# Designing a nanobody against a 4'-phosphopantetheinyl transferase

The target, a 4'-phosphopantetheinyl transferase family protein from Bacillaceae: MIYGTGIDIVQHSSVEKMLKKGTFQPFIRKWFSEYELHLIKMASSQIKQFSVLFSIKEAFIKASNGIAKLKDTRKITILKYHDSYEIVGFYKEFLNDKTYSIDISQNDLYTISSICIFYREGSSYD

The starting nanobody, numbered sequentially along the chain: QVQLQESGGGSVQAGGSLTLSCAASGYISEDAVMGWFRQAPGKENEGVAAILLSYGATTYADSVKGRFTISRDNAKDTVYLRMNSLKPEDTAIYYCASTQYDDDEDEVKEYWGQGTQVTVSS

Predicted starting complex, target first:
């Protein structure tokens, strides 16, 4: 049974404008964990890496049905494994009884991330 | 207050190996990232490798992927950088750094070592 879904689209030109002010500006630090900031800083394309992480977080907030809040965005910690991503940190307990998929599509102008969260067998929505 | 002490630097021939260590004293949060940065003469500081202490997740600069490995000894609050297949372009001062976000003060706490020289001869 589907718990929730979310999708987010990020325009790379908007990210480029934001990063002109520096990767570690105070508001960027409120959105990303320190690990994620290092991922962005060390990536071959900082714009694309930022866009993936940001869109995953926005999609997760939408899919969480009010459990994840915009003010807690840096607590949505995304680990990178080669070509896949995992949500950990504060929300790991929320996800412990669920399964989810993260799907990412990207071209030179946009990044799109979608998340679908499912109840695990024997789980129910309260 | 956190203090970071690097060790293990030195001179080596191209193709050789070195292992750097960074010992932390004081409190480091499990959410902290520890990592290595380097600065070669006439170049900007660049990130080399980092590890998220809580989950052990790592990231590497493209220039060192497959040659360098970052790891952590949880019992000692020490991180290591094992550097294999060293090239002359790896010559730099290597700095250990620790960063974490302080929710109460709404700011990043950054700590840096004094650096250790790595020199790779051709």
């Amino acid at each position: 049974m589907i718990y929730g879904t979310g999708i987010d689209i990020v325009q790379h030109s908007s990210v480029e404008k934001m990063l002109k002010k520096g990767t570690f500006q105070p508001f960027i630090r409120k959105w990303f964990s320190e690990y994620e900031l290092h991922l962005i800083k060390m990536a071959s394309s900082q714009i694309k890496q930022f866009s993936v992480l940001f869109s995953i977080k926005e999609a997760f907030i939408k899919a969480s049905n009010g459990i994840a809040k915009l003010k807690d965005t840096r607590k949505i910690t995304i680990l990178k494994y080669h070509d896949s991503y995992e949500i950990v940190g504060f929300y790991k307990e929320f996800l412990n009884d669920k399964t989810y998929s993260i799907d990412i599509s990207q071209n030179d102008l946009y990044t799109i991330s979608s998340i679908c969260i499912f109840y695990r067998e024997g789980s129910s929505y309260d | 207050q956190v203090q970071l002490q690097e060790s293990g630097g030195g001179s080596v021939q191209a193709g050789g190996s070195l292992t750097l260590s960074c010992a932390a004293s004081g409190y480091i949060s499990e959410d902290a990232v520890m990592g290595w940065f380097r600065q070669a003469p006439g170049k900007e500081n660049e990130g080399v490798a980092a590890i998220l202490l809580s989950y052990g997740a790592t990231t590497y600069a493209d220039s060192v992927k497959g040659r360098f490995t970052i790891s952590r000894d949880n019992a000692k609050d020490t991180v290591y950088l094992r550097m294999n297949s060293l090239k002359p372009e790896d010559t730099a001062i290597y700095y250990c750094a620790s960063t974490q976000y302080d929710d109460d003060e709404d700011e990043v706490k950054e700590y840096w070592g004094q650096g250790t020289q790595v020199t790779v001869s051709s």

Every structure and outcome here is a computer prediction, and none is a laboratory measurement.

1. Thr59Lys/Val108Arg puts two positive charges on the binder. Thr59, in CDR2, rests against the target's His38, Leu39 and Met42, while Val108, in CDR3, touches its Arg29 and Glu34. In the model, the pair renders the binder far less sticky. No reliable pose emerges. Lysine may suit the greasy Leu39 and Met42 poorly, and arginine may repel Arg29, but either change could be responsible.

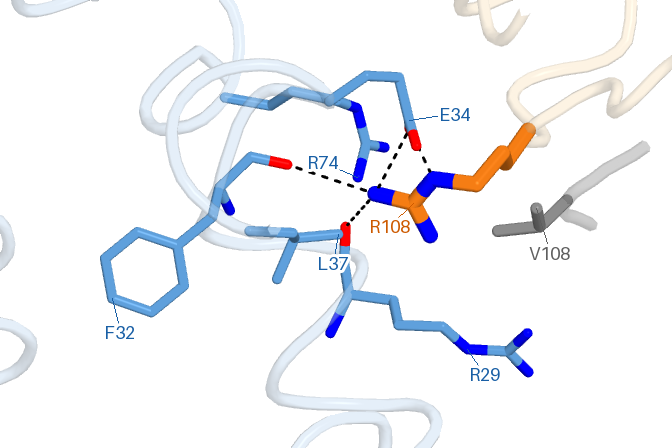
Val108Arg near the target's Arg29, Glu34 and Arg74, with the old side chain gray, the new one orange and target residues blue. Here and below, any dashes link polar atoms that lie close in one sampled model; the discussion ignores those that don't recur across predictions.

2. Next comes Ala50Ile/Thr99Lys. Ala50, in CDR2, touches the target's His38, and Thr99, in CDR3, only grazes Glu34 and His38. Predicted binding rises sharply, and this becomes the running best. Ile50 reaches both His38 and Met42, and Lys99 settles against His38, which the binder's Val33 and Thr59 stop touching. The longer side chains probably fill space along this target helix, though the credit cannot be divided.

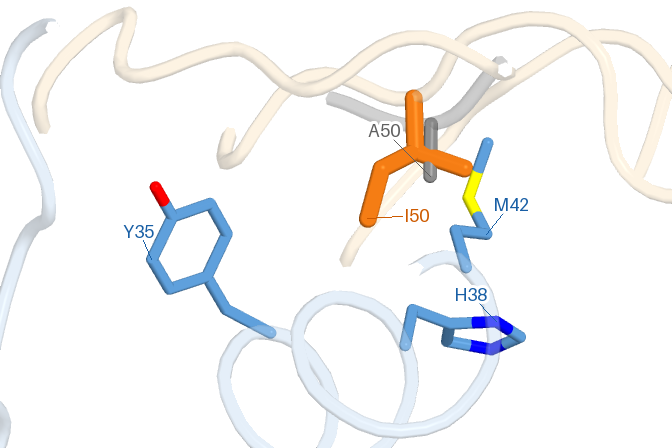
Ala50Ile with the target's Tyr35, His38 and Met42.

3. Val33Tyr/Val108Arg replaces two valines: Val33, in CDR1, which lies against the target's Glu34 and Tyr35, and Val108, beside Arg29 and Glu34. This variant is predicted to be a much weaker binder than the running best. The model cannot place it with confidence. Arg108 now appears in two poor variants, although tyrosine could also be too bulky at position 33.

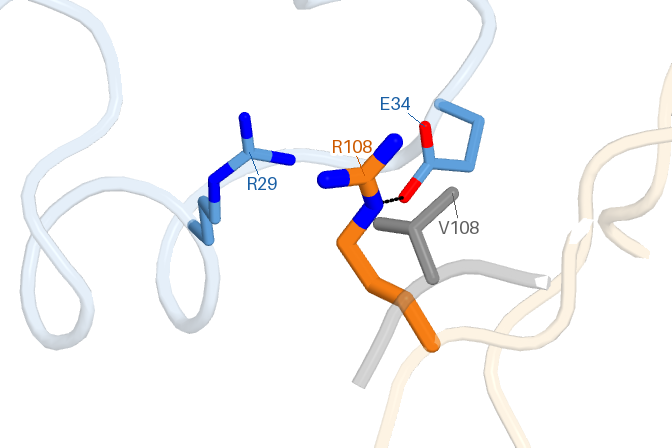
Val108Arg with the target's Arg29 and Glu34.

4. Val33Asn/Thr59Tyr changes the binder's contact with Glu34 and Tyr35, along with a threonine that now touches the target's Leu39 and Met42. Predicted affinity goes far down, and the pose becomes uncertain. Asparagine gives up valine's nonpolar surface, and tyrosine's ring may crowd the helix; either could account for the loss.

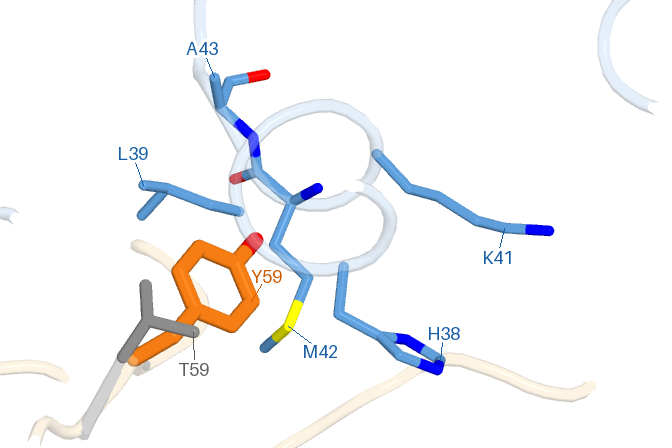
Thr59Tyr laid onto the earlier design's pose, near the target's His38, Leu39 and Met42.

5. In Ala57Trp/Asp103Gln, the CDR2 alanine being replaced touches the target's Tyr35 and Leu79, while the CDR3 aspartate just brushes Arg74. The modelled binder badly underperforms the running best and has no dependable pose. Tryptophan may need more room than this site offers, though removing a negative charge near Arg74 could also matter.

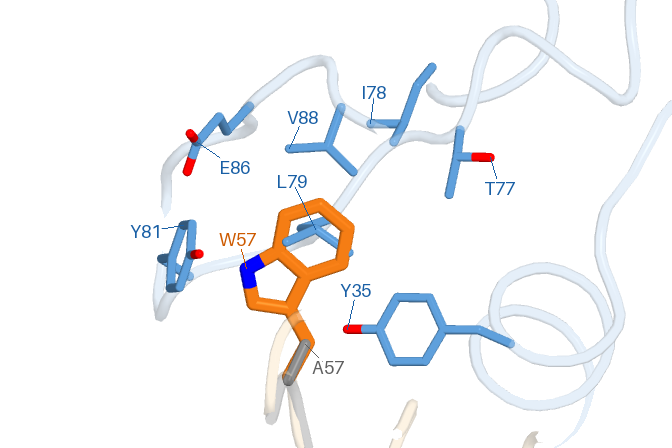
Ala57Trp laid onto the earlier design's pose, near the target's Tyr35, Leu79 and Val88.

6. Thr59Asn is a single change to the residue facing the target's Leu39 and Met42. It renders the binder much less sticky in the prediction. Asn59 keeps Leu39 but loses Met42. The likely reason is that a polar amide cannot replace threonine's methyl group against two hydrophobic neighbors.

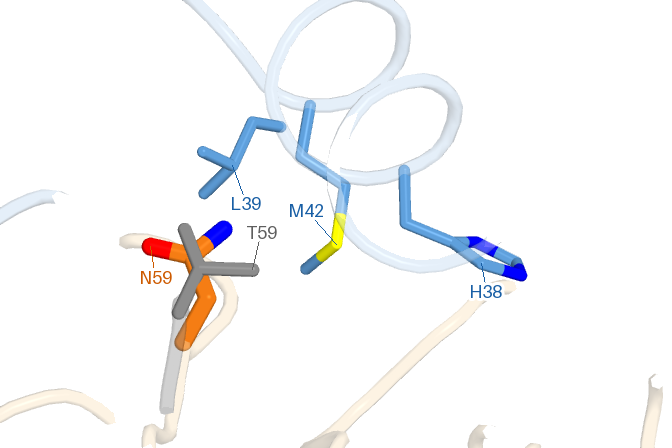
Thr59Asn with the target's His38, Leu39 and Met42.

7. Val33Glu/Ile50Gln makes two nonpolar residues polar: Val33, on the target's Glu34 and Tyr35, and Ile50, on His38 and Met42. Binding drops steeply, according to the model, and the binder shifts. Glu33 forms a salt bridge with Arg74 and hydrogen bonds to the backbone of Glu34 and Tyr35, while Gln50 moves to Glu34. Meanwhile, the binder's Phe37 and Lys99 leave His38, and its Tyr55 leaves Leu79. The new polar bonds apparently cannot make up for the lost packing.

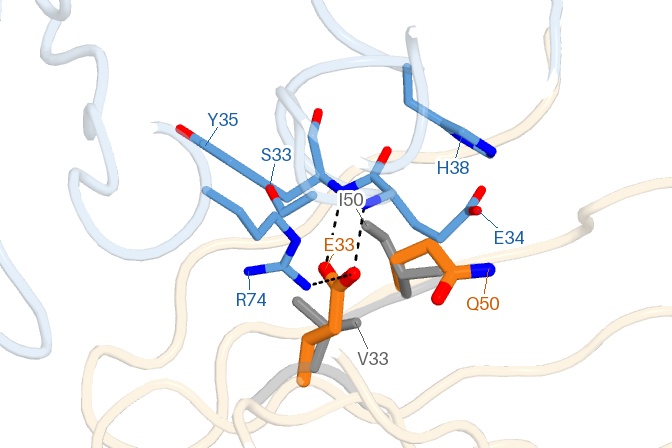
Val33Glu/Ile50Gln with the target's Glu34, Tyr35, His38 and Arg74, the old binder laid onto the new pose.

8. Asp31Tyr/Ala57Ser alters a CDR1 aspartate that skims the target's Arg74 and the alanine against Tyr35 and Leu79. The result is expected to bind far more weakly than the running best, and no convincing pose appears. Serine is barely larger than alanine, so its polarity may be the trouble, unless Tyr31 is to blame.

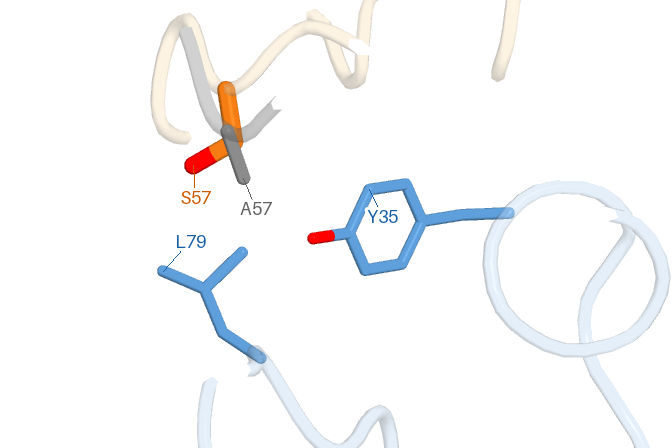
Ala57Ser with the target's Tyr35 and Leu79.

9. Ile50Asn swaps the side chain on the target's His38 and Met42 for a polar one of similar size. Predicted affinity falls a long way, leaving the binder without a trustworthy pose. With nothing else changed, this is direct evidence that position 50 matters, probably through hydrophobic packing.

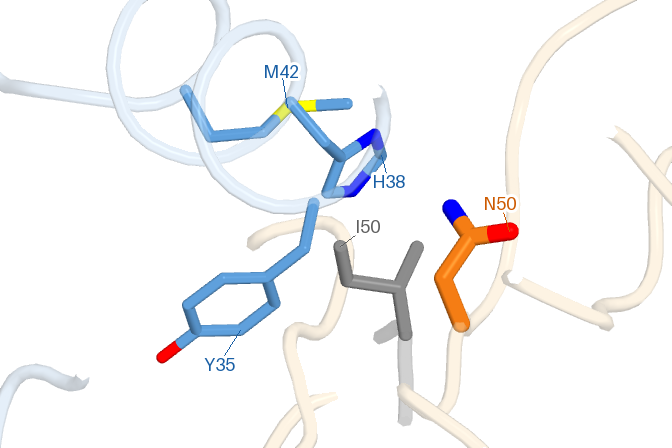
Ile50Asn with the target's Tyr35, His38 and Met42.

10. Ala57Val/Val108Ile modestly enlarges two nonpolar residues, one touching the target's Tyr35 and Leu79, the other Arg29 and Glu34. In the model, this binder falls far short of the running best. Its placement is uncertain. Even valine may be too large at position 57, though Ile108 could contribute.

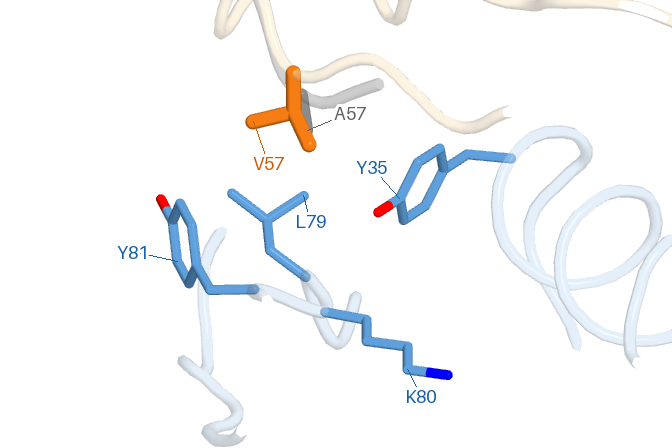
Ala57Val with the target's Tyr35, Leu79, Lys80 and Tyr81.

11. Ala57Ile changes only the alanine against the target's Tyr35 and Leu79. It leaves the binder far less sticky by prediction, again with no reliable pose. Taken with the tryptophan, serine and valine variants, this suggests a tight, nonpolar spot with room for little more than a methyl group.

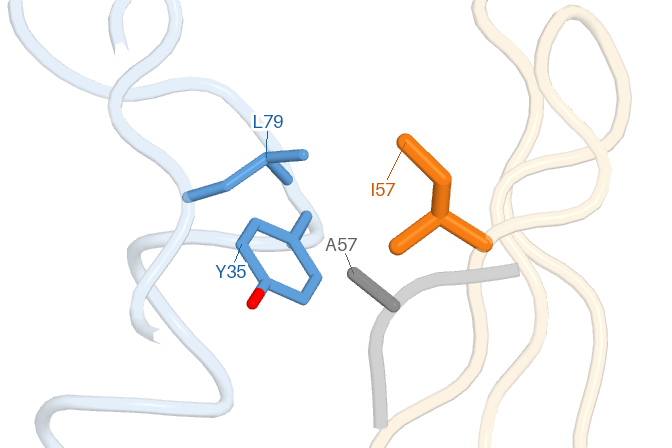
Ala57Ile with the target's Tyr35 and Leu79.

12. Next is Tyr55Val/Val108Leu. Tyr55, in CDR2, lies on the target's Leu79 and Val88 and hydrogen bonds to the backbone of Gly89; Val108 touches Arg29 and Glu34. Modelled binding drops heavily. Val55 retains only Leu79, whereas Leu108 keeps both of valine's partners. The binder's Lys99 gains contact with Glu34, and its Asp106 forms a salt bridge with Lys30. Losing tyrosine's reach and hydrogen bond is the likelier cause.

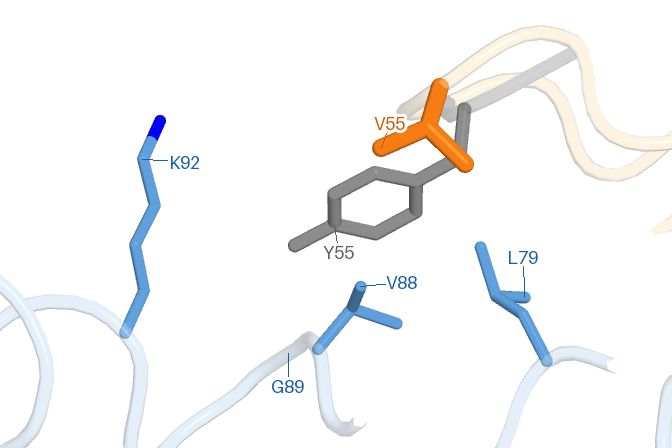
Tyr55Val with the target's Leu79, Val88, Gly89 and Lys92.

13. Ile50Gly/Asp103Gly removes the side chain on the target's His38 and Met42 and the one grazing Arg74. This variant is computed to be a far weaker binder, with no settled pose. Glycine presumably leaves a gap at position 50, and a second glycine may loosen CDR3.

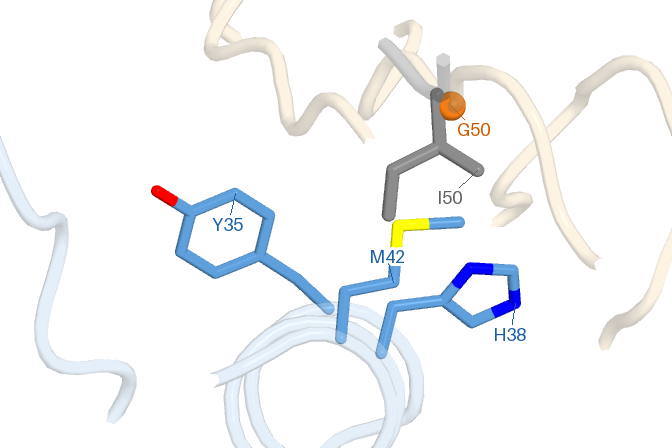
Ile50Gly with the target's Tyr35, His38 and Met42.

14. Val108Leu/Lys109Leu changes adjacent CDR3 residues. Val108 touches the target's Arg29 and Glu34, while Lys109 has no lasting contact. Predicted affinity goes up, making this the running best. Leu108 only brushes those two residues, Leu109 makes no stable contact, and the binder's Lys99 picks up Glu34. These contacts do not clearly explain the gain. Still, leucine is tolerated at position 108, which points further toward Tyr55Val as the problem in variant 12.

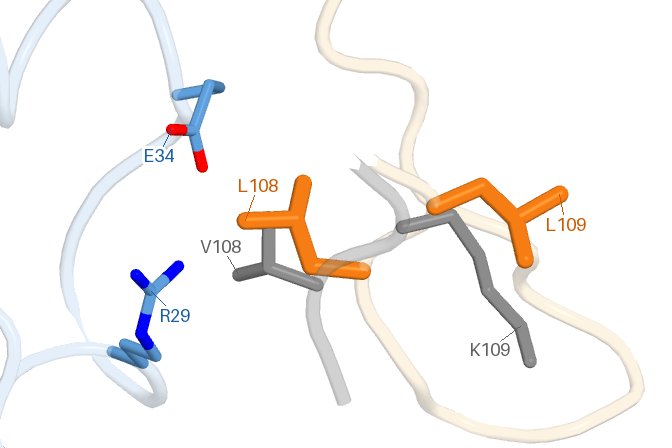
Val108Leu/Lys109Leu with the target's Arg29 and Glu34.

15. Thr59Ile replaces the threonine on the target's Leu39 and Met42 with a larger residue that has no hydroxyl. The model has it outbinding the running best, so it is carried forward. Ile59 touches Tyr35, His38, Leu39 and Met42, although the binder's Ile50 loses a contact with Tyr35 and its Asp62 one with Ser44. A branched hydrocarbon seems to fit this helix face better than the polar, charged or aromatic alternatives tried.

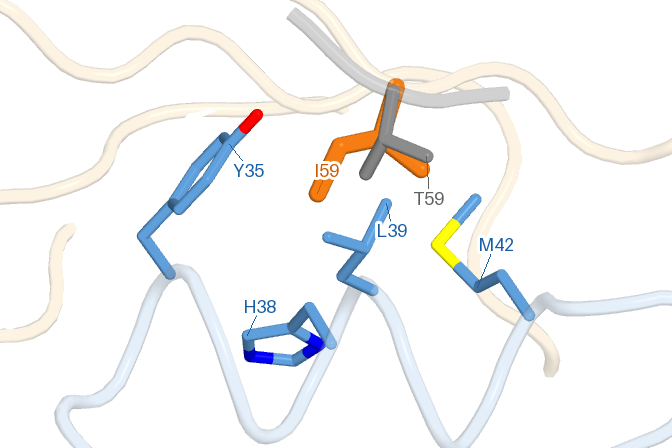
Thr59Ile with the target's Tyr35, His38, Leu39 and Met42.

16. Tyr55Asp changes the residue that covers the target's Leu79 and Val88 and bonds to Gly89's backbone. In the prediction, it renders the binder much less sticky, and the pose is no longer dependable. Like valine, aspartate probably lacks the reach to do tyrosine's job, and it also puts a charge beside hydrophobic residues.

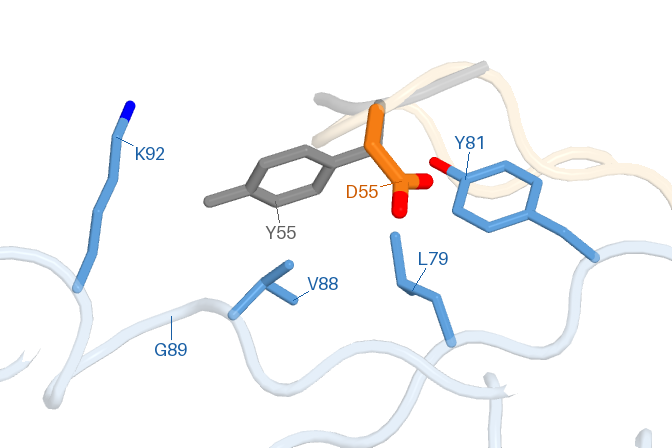
Tyr55Asp laid onto the earlier design's pose, near the target's Leu79, Val88 and Gly89.

17. Ile50Ala/Ile59Thr restores two starting residues. Both isoleucines touch the target's His38 and Met42, and Ile59 also reaches Tyr35 and Leu39. Binding drops sharply, per the model. Ala50 holds only His38, and Thr59 only His38 and Met42. The smaller pair probably covers too little of the helix, even with Lys99 and the two CDR3 leucines still present.

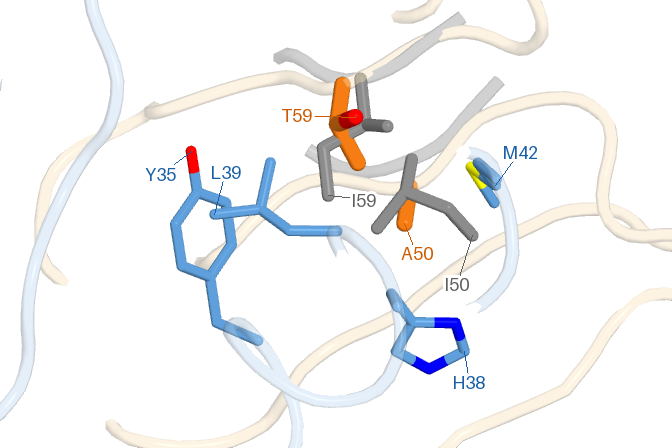
Ile50Ala/Ile59Thr with the target's Tyr35, His38, Leu39 and Met42.

18. Asp31Asn/Ile59Asn changes an aspartate that now has no stable target contact and the isoleucine spanning Tyr35, His38, Leu39 and Met42. The variant is predicted to be a weaker binder than the running best. Asn31 also makes no lasting contact, and Asn59 keeps just Leu39. The binder's Ile50 regains Tyr35 and its Asp62 hydrogen bonds to Ser44, but these apparently do not offset the packing lost at position 59.

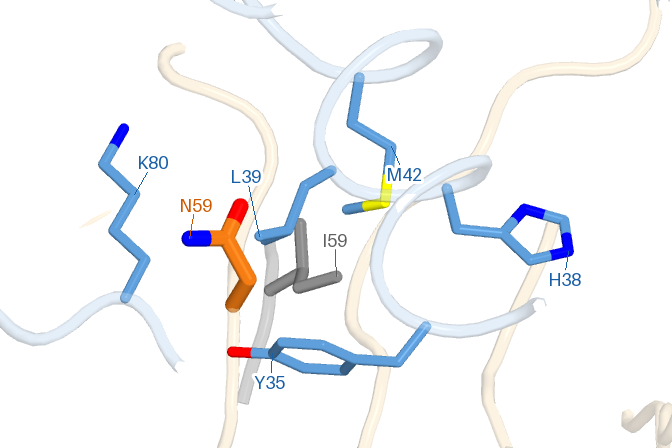
Ile59Asn with the target's Tyr35, His38, Leu39 and Met42.

The best design overall is variant 15, which carries Ala50Ile/Thr59Ile/Thr99Lys/Val108Leu/Lys109Leu. It has a confidently modelled interface and is predicted to bind far better than the start.

Its sequence: QVQLQESGGGSVQAGGSLTLSCAASGYISEDAVMGWFRQAPGKENEGVAIILLSYGATIYADSVKGRFTISRDNAKDTVYLRMNSLKPEDTAIYYCASKQYDDDEDELLEYWGQGTQVTVSS

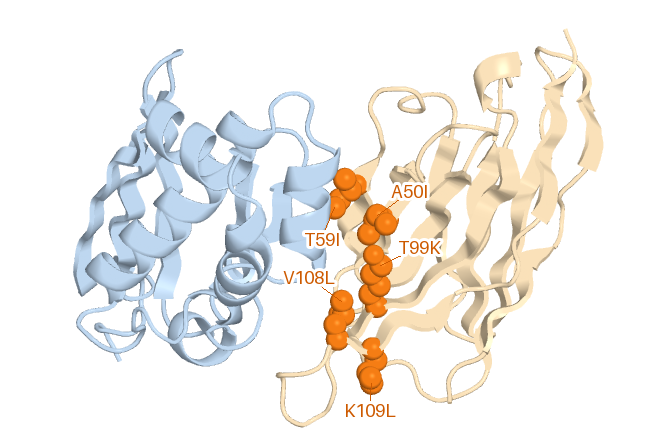
The whole final complex, with the target pale blue, the binder pale orange and side chains that differ from the start as orange spheres.

The predictions favor a binder that covers the target's helix at Tyr35, His38, Leu39 and Met42 with well-fitted nonpolar side chains. On the binder, that means isoleucine at positions 50 and 59, alanine at 57 against Tyr35 and Leu79, and tyrosine at 55 to reach Leu79, Val88 and the backbone of Gly89. Single changes support each of these choices.

Around that core, the binder's Val33 and Leu52 touch Tyr35, its framework Phe37 touches His38, and its Tyr101 hydrogen bonds to Arg74. Val33 looks worth keeping, and Lys99, Leu108 and Leu109 came with predicted gains, but these four positions were only ever changed in pairs.

The predictions argue against polar or very small residues at 50, polar or aromatic ones at 59, anything larger than alanine at 57, short replacements for Tyr55 and, less certainly, arginine at 108. Above all, they favor keeping close hydrophobic packing over trading it for new salt bridges or hydrogen bonds.